Q: A histidine on one of the target's helices sits ringed by antibody loops. The target is a coiled coil domain-containing protein from Vibrionaceae, with this sequence: MQRQEMIDKLHNRLQDWNQEIDKLEEKANVASANAKAEYRESIEHLRARKEQAKTRINELQHASDDAWDDIKQGAEQALTSLKDAYDSAKQKF

The starting antibody Fv is: VH: QVQLQQWGAGLLKPSETLSLTCAVYGGSFSGNDWSWIRQPPGKGLEWIGEIDDDGATIYNPSLKSRVTMSVDTSKNQFSLKVSSVTAADTAVYFCARTSRDQRAMDVWGKGTTVTVSS VL: QSVLTQPPSASGTPGQRVSISCSGSSSDIIKMMVWWYQQLPGTAPKLLIFADNQRPSGVPDRFSGSKSGTSASLAISGLRSEDEADYYCAAGESGTFTVVFGTGTKVTVL

Backbone model:
């Protein structure tokens, strides 16, 4: 139960970032031709970080007791990395 | 009780795109992951990938370049596309729920036989 | 290491105990929970064991799972003719979380 609460929180954080990335993608879709390639590259980078975070959360969901704390730290670091990448990318938009 | 119903075209020619859909009945779509698995005739199971209700995906690396999954939350459905099929893609394709509570593929569709002609 | 190796077959007479091994890299088996699936002829797989040794509701207690070192095992005690099926272990690959199924074991009841 405590583990499932943590898993649910991590999934919700990832969902929140999905929504923020979708907002940036909409701005990229309506951008001028000159800005479009740079925005697209930024979106591709963010989506790769999101996929990595999802992978870590799924790994945590299936982790044995002995591995839980180490894998949890990895999942939290992946979400922090996504946040940092988003904050950096958003400044360009 | 959760049930999965799946459908899609069962006979394809090489280079076509395989397209399958799975609908979820009798349970929550949110809070789970949704998977596709295939089984070539007389062979073992191969996991294709999974998608959650907000569209985040993980694909089997061996298939990733040809696979796209999607969700339609308004219909409680998720879908699989495999592009550029060959005879090697001939298999029974299953959809499944990956329950986060049990952390397992605990509900499976009945399977859709897909044959790619040679 | 994306292979979970099982014996291709196992057999027994009614009432016997049959065990099926599932071997992978030590990192995957130690770090990641193991599932077991039963596939009766002509049907979809069915979850038999989750979290190494937990039975879903409706699975008889003559099915048990265990894990030790680099190996997981499914045991069927009191073997019955309806247990004749293919059995697959599965686990998530450590680091990338790709679900890997074992090579499969056909159980024959003599």
């Amino acid at each position: 139960m405590q583990r499932q609460e943590m898993i649910d929180k991590l999934h919700n954080r990832l969902q929140d970032w999905n929504q923020e990335i979708d907002k940036l993608e909409e701005k990229a879709n309506v951008a001028s031709a000159n800005a479009k390639a740079e925005y697209r590259e930024s979106i591709e980078h963010l989506r790769a970080r999101k996929e990595q975070a999802k992978t870590r959360i799924n790994e945590l969901q299936h982790a044995s007791d002995d591995a839980w704390d180490d894998i949890k730290q990895g999942a939290e670091q992946a979400l922090t990395s996504l946040k940092d990448a988003y904050d950096s990318a958003k400044q360009k938009f | 009780q959760v049930q999965l119903q799946q459908w899609g075209a069962g006979l394809l020619k090489p280079s076509e795109t395989l397209s399958l859909t799975c609908a979820v009945y009798g349970g929550s779509f949110s809070g789970n992951d949704w998977s596709w698995i295939r089984q070539p005739p007389g062979k073992g199971l191969e996991w294709i990938g999974e998608i959650d209700d907000d569209g985040a995906t993980i694909y089997n690396p061996s298939l990733k370049s040809r696979v796209t999954m999607s969700v339609d939350t308004s219909k409680n459905q998720f879908s699989l596309k495999v592009s550029s099929v060959t005879a090697a893609d001939t298999a029974v394709y299953f959809c499944a729920r990956t329950s986060r509570d049990q952390r397992a593929m605990d509900v499976w569709g009945k399977g859709t036989t897909v044959t790619v002609s040679s | 290491q994306s292979v979970l190796t099982q014996p291709p077959s196992a057999s027994g007479t009614p009432g016997q105990r049959v065990s099926i091994s599932c071997s992978g890299s030590s990192s995957d088996i130690i770090k990641m929970m193991v599932w077991w699936y039963q596939q009766l002829p002509g049907t979809a797989p069915k979850l038999l064991i989750f979290a190494d040794n937990q039975r879903p509701s409706g699975v008889p207690d003559r099915f048990s799972g265990s894990k030790s070192g680099t190996s997981a095992s499914l045991a069927i005690s009191g073997l019955r003719s309806e247990d004749e099926a293919d059995y697959y272990c599965a686990a998530g690959e450590s680091g990338t979380f790709t679900v890997v199924f074992g090579t499969g074991t056909k159980v024959t009841v003599l």

How do they meet?

A: That histidine, H62, lies against CDR-L1, CDR-L3 and CDR-H3, while the target's K54 forms salt bridges with H:D33 and H:D52. H: and L: mark the heavy and light chains, each numbered sequentially, and target residues have no prefix. Every structure and outcome here is computed, not measured.

Q: What does L:G92V do in CDR-L3?

A: The design is predicted to bind far more weakly than the start. The glycine has no steady target contact, and the valine version cannot be placed reliably, so contacts don't explain the drop.

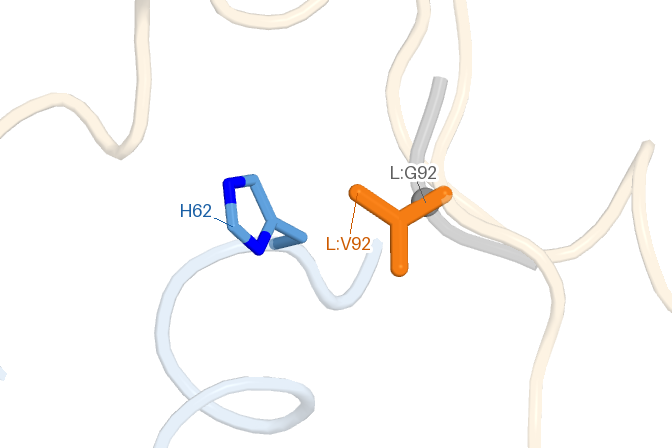
L:G92V near target H62, with the old residue gray, the new one orange and target residues blue. Here and below, any dashes link polar atoms that lie close in one sampled model; the text counts only contacts that most of the models share.

Q: And H:S99Q with H:R100L, in CDR-H3?

A: The pair is strongly disfavored by the calculation. H:S99 only grazes Q61, whereas H:R100 rests against H11 and Q61, despite the like charge of K54 nearby. The new complex is uncertain, and neither change can be blamed alone.

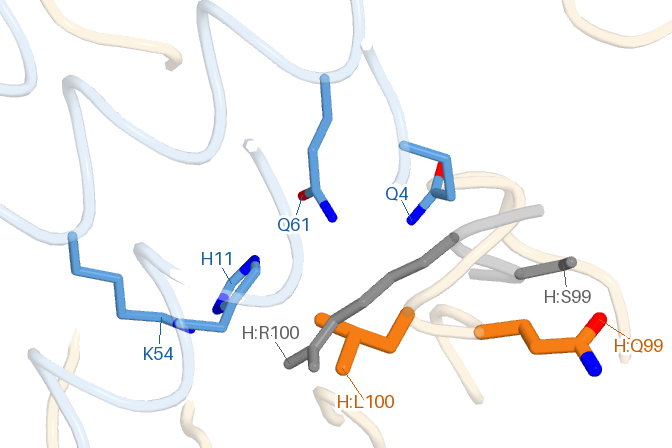
H:S99Q and H:R100L with target Q4, H11, K54 and Q61.

Q: What about H:D54F in CDR-H2?

A: It comes out about level in the prediction, so the start remains the current lead. Aspartate touches Q15; phenylalanine lies along L14, Q15 and N18, with a backbone hydrogen bond to N18. H:E50 also gains a salt bridge to K54, yet the extra contacts bring no clear advantage.

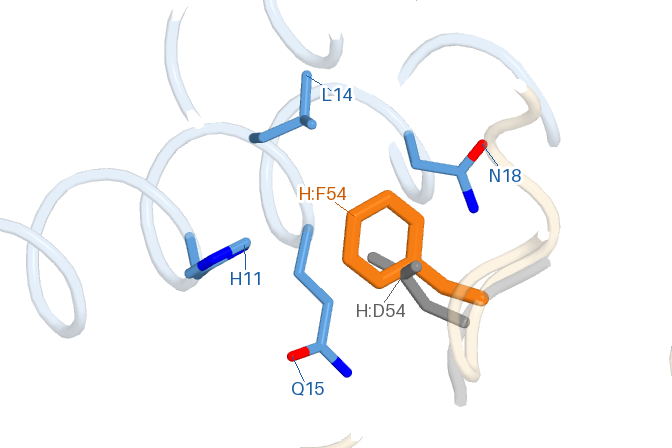
H:D54F beside target H11, L14, Q15 and N18.

Q: How do H:T57K in CDR-H2 and H:R100S fare together?

A: The modelled interaction gets much weaker, with no dependable structure. H:T57 merely brushes E51, and serine probably lacks the arginine's reach toward H11 and Q61, but the two effects aren't separated.

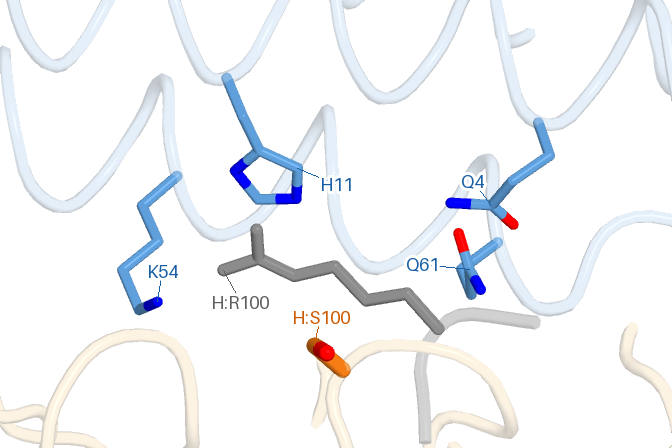
H:R100S with target Q4, H11, K54 and Q61.

Q: What happens with L:F97Y in CDR-L3?

A: This design is predicted to bind far more tightly and becomes the current lead. The ring still lies against N58, E59 and H62, and tyrosine adds a hydrogen bond to H62. Its hydroxyl plausibly suits this polar patch, although H:R103 loses its hydrogen bond to the Q61 backbone.

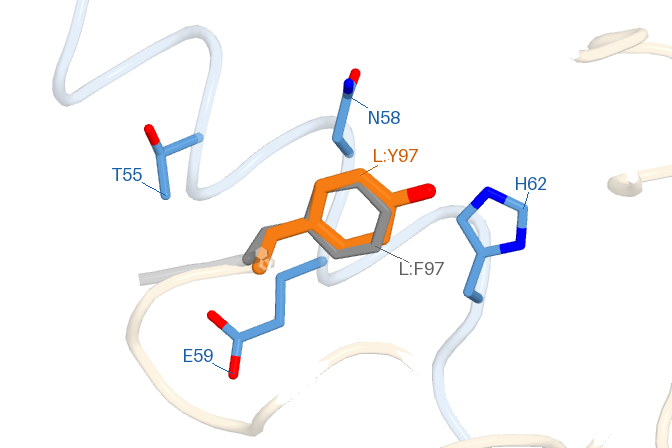
L:F97Y among target T55, N58, E59 and H62.

Q: And H:Q102G in CDR-H3 combined with L:G92V?

A: The pair comes out ahead in the prediction, and both changes join the current lead. Neither old residue contacts the target steadily; now L:V92 sits against H62, and H:G102 skims Q61 and H62. H:D54 gains contact with N18, and L:M32 with I71. H:K64 loses its salt bridge to E51, and H:R103 its Q61 contact and backbone hydrogen bond to H62.

Since valine alone is disfavored in the starting design, context seems to matter: the new glycine may make room, or L:Y97 may help.

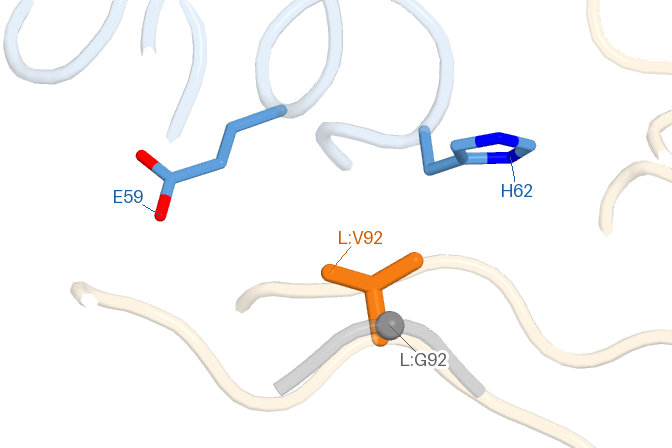
L:G92V beside target E59 and H62.

Q: What does H:R100I do by itself?

A: It is expected to reduce affinity sharply. In the current lead, the arginine touches H11 and Q61 and makes a backbone hydrogen bond to Q4. Isoleucine yields no trustworthy placement; a short, branched side chain may be unable to span that surface.

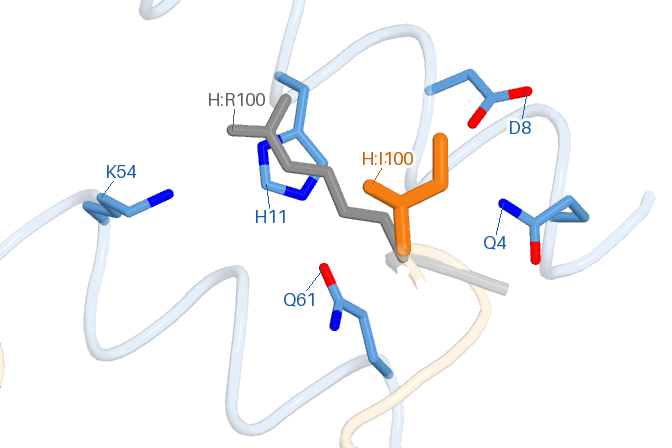
H:R100I laid onto the earlier design's pose, with target Q4, D8, H11, K54 and Q61.

Q: How about L:Y97Q?

A: It falls far behind in the prediction. The tyrosine now rests against N58 and E59, while the glutamine design has no settled arrangement. Polarity alone apparently cannot replace a broad aromatic face.

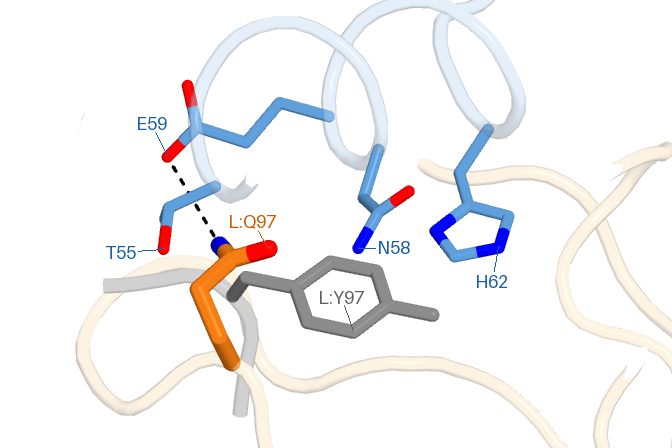
L:Y97Q with target T55, N58, E59 and H62.

Q: And H:D52E in CDR-H2?

A: Predicted binding is much weaker. Aspartate nestles against K54 and forms a salt bridge with it. Glutamate keeps the charge, but the complex becomes uncertain, suggesting that its extra methylene fits poorly.

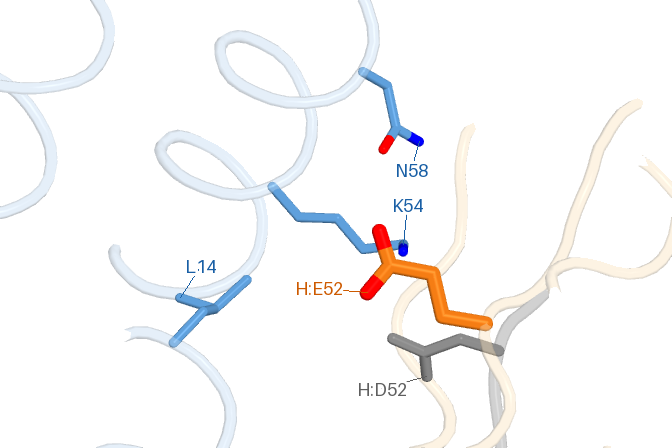
H:D52E laid onto the earlier design's pose, with target L14, K54 and N58.

Q: What comes of L:K31F in CDR-L1?

A: The calculation strongly disfavors it. The lysine lies against A67 and holds S64 through backbone hydrogen bonds. A bulky ring might disturb that loop geometry, though there is no reliable structure to show it.

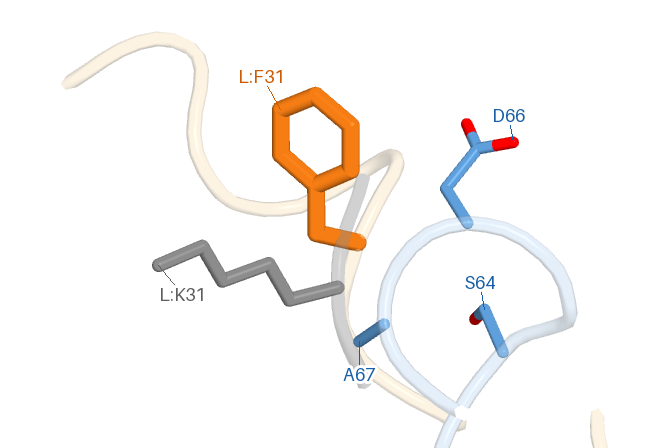
L:K31F laid onto the earlier design's pose, with target S64, D66 and A67.

Q: What about H:E50W in CDR-H2?

A: The modelled interaction gets weaker. Glutamate's hydrogen bond to N58 gives way to a glancing contact with H62. H:D33 loses its salt bridge to K54, and H:D52 its close fit there, while H:D54 trades N18 for a K54 salt bridge. H:R100 gains a backbone hydrogen bond to Q61, and L:K31 meets D66. The large ring seems to rearrange the interface at a net cost.

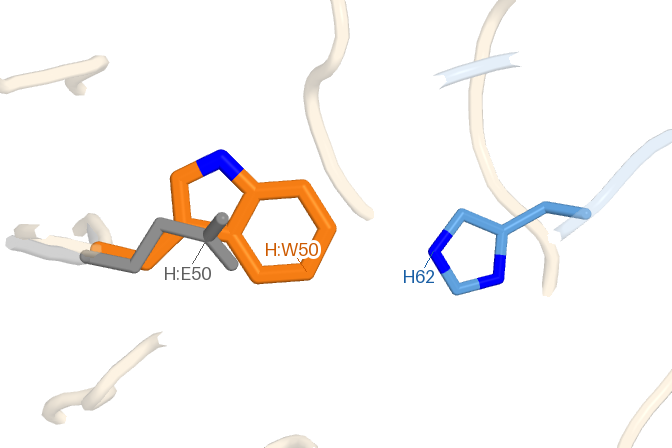
H:E50W near target H62, with the old binder laid onto the new pose.

Q: And H:E50Y together with L:I30R in CDR-L1?

A: They are expected to reduce affinity greatly. H:E50 hydrogen-bonds to N58, and L:I30 has a backbone hydrogen bond to S64. With both replaced, the binding geometry is unresolved, and either could be responsible.

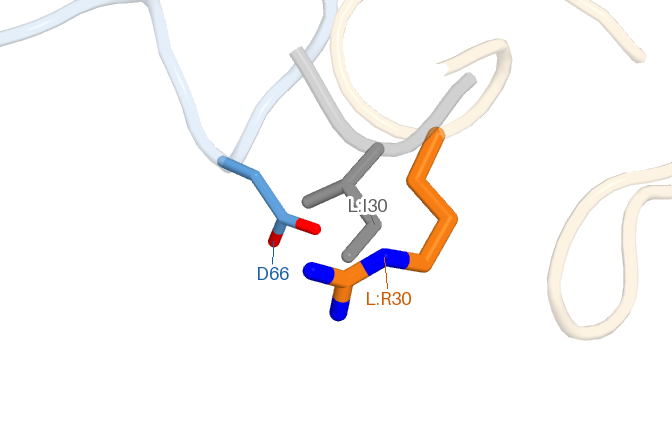
L:I30R near target D66.

Q: What does L:I30G do?

A: It is favored by the calculation and joins the current lead. The backbone hydrogen bond to S64 goes, glycine only brushes D66, and L:M32 loses contact with A63. These contacts don't explain the gain; perhaps glycine lets the loop relax.

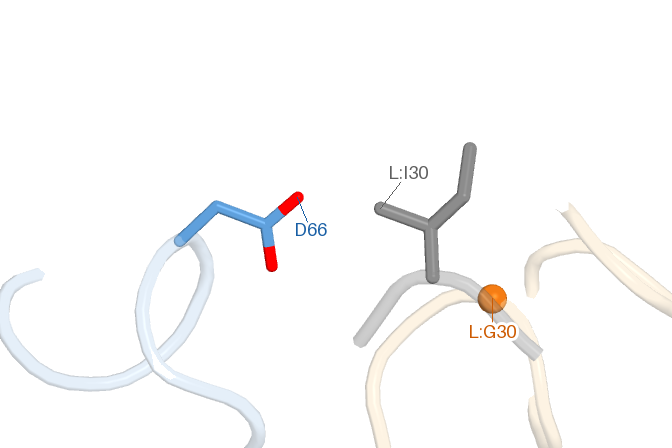
L:I30G near target D66.

Q: How does H:R100G fare?

A: It comes out far behind in the prediction. Glycine loses Q4 and H11 and scarcely reaches Q61. H:D54 also leaves N18, and H:I58 leaves K54 and N58. Renewed contacts from H:R103 to Q61 and H62, and from L:Y97 to H62, apparently cannot compensate.

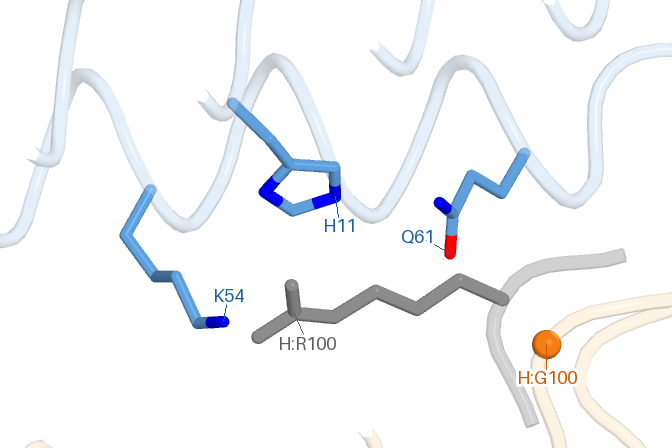
H:R100G with target H11, K54 and Q61.

Q: And L:K31F, now with glycine next door?

A: Again, the design is predicted to bind far more weakly. Lysine still engages S64 and A67 in the current lead, and the phenylalanine version still cannot be positioned with confidence. A more flexible neighbor doesn't rescue it.

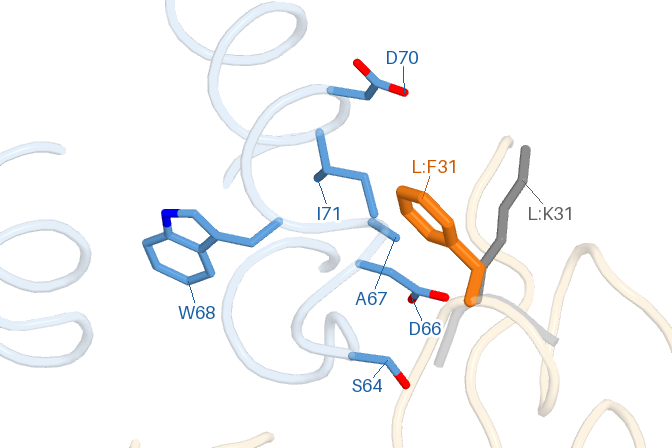
L:K31F laid onto the earlier design's pose, with target S64, D66, A67, W68, D70 and I71.

Q: What about H:R100K?

A: The modelled interaction gets much weaker. Lysine keeps Q61 but loses H11 and the Q4 hydrogen bond, and H:D54 leaves N18, although L:Y97 regains H62. Positive charge appears insufficient; arginine's reach and flat guanidinium group probably matter.

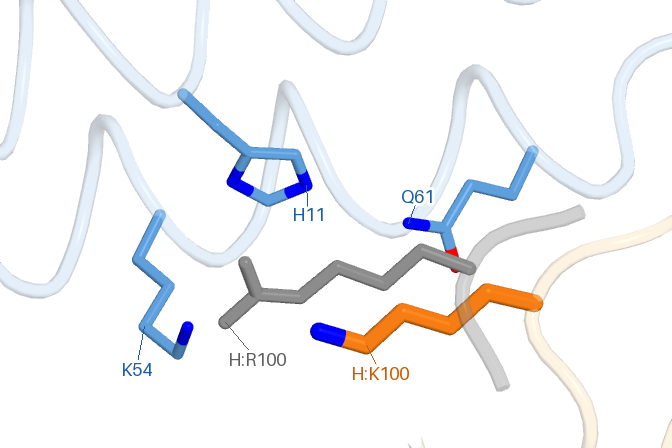
H:R100K with target H11, K54 and Q61.

Q: And H:D101R in CDR-H3 with L:M33I in CDR-L1?

A: The pair is heavily disfavored by the calculation. H:D101 hardly meets Q4, but L:M33 lies along H62, A63 and S64, with a hydrogen bond between its backbone and that of H62. Either the charge reversal or isoleucine's branching could interfere; the new complex is too uncertain to tell.

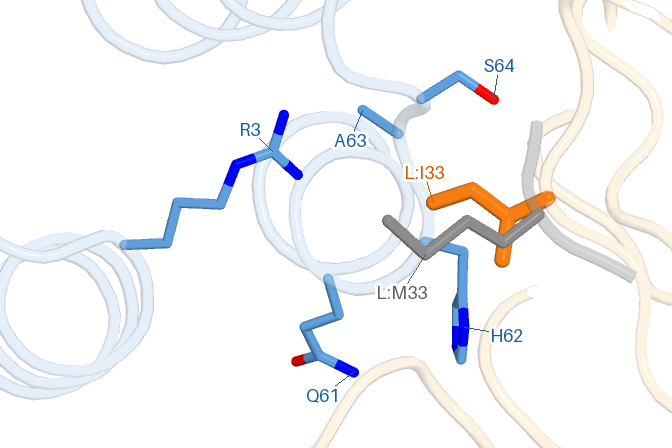
L:M33I laid onto the earlier design's pose, with target R3, Q61, H62, A63 and S64.

Q: Which design ranks highest overall?

A: The one carrying H:Q102G, L:I30G, L:G92V and L:F97Y, which is predicted to bind far more tightly than the start, with a confidently modelled interface. Its sequence is: VH: QVQLQQWGAGLLKPSETLSLTCAVYGGSFSGNDWSWIRQPPGKGLEWIGEIDDDGATIYNPSLKSRVTMSVDTSKNQFSLKVSSVTAADTAVYFCARTSRDGRAMDVWGKGTTVTVSS VL: QSVLTQPPSASGTPGQRVSISCSGSSSDIGKMMVWWYQQLPGTAPKLLIFADNQRPSGVPDRFSGSKSGTSASLAISGLRSEDEADYYCAAVESGTYTVVFGTGTKVTVL

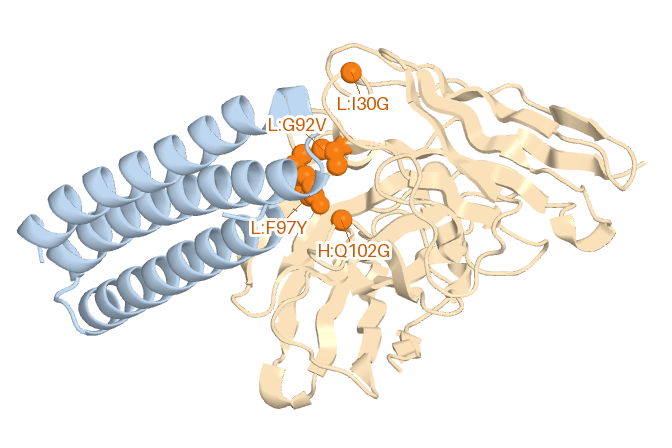
The final complex, with the target pale blue, the binder pale orange and side chains that differ from the start as orange spheres.

Q: So what does this target want from a binder?

A: The predictions favor nonpolar side chains around H62, supplied by L:M32, L:M33, L:W35 and L:V92, though the valine is favored only alongside H:G102 and L:Y97. They favor an aromatic ring at L:97, preferably tyrosine, against N58 and E59, and arginine at H:100, spanning H11 and Q61. Short acidic side chains at H:33 and H:52 meet K54, with H:I58 alongside and H:E50 bonding to N58. Backbone hydrogen bonds tie L:K31 to S64 and L:G95 to R56 and E59, and glycine is preferred to isoleucine at L:30.

The predictions argue against replacing H:R100, even with lysine, lengthening H:D52, removing the ring at L:97, or putting bulky aromatics at L:31 or H:50.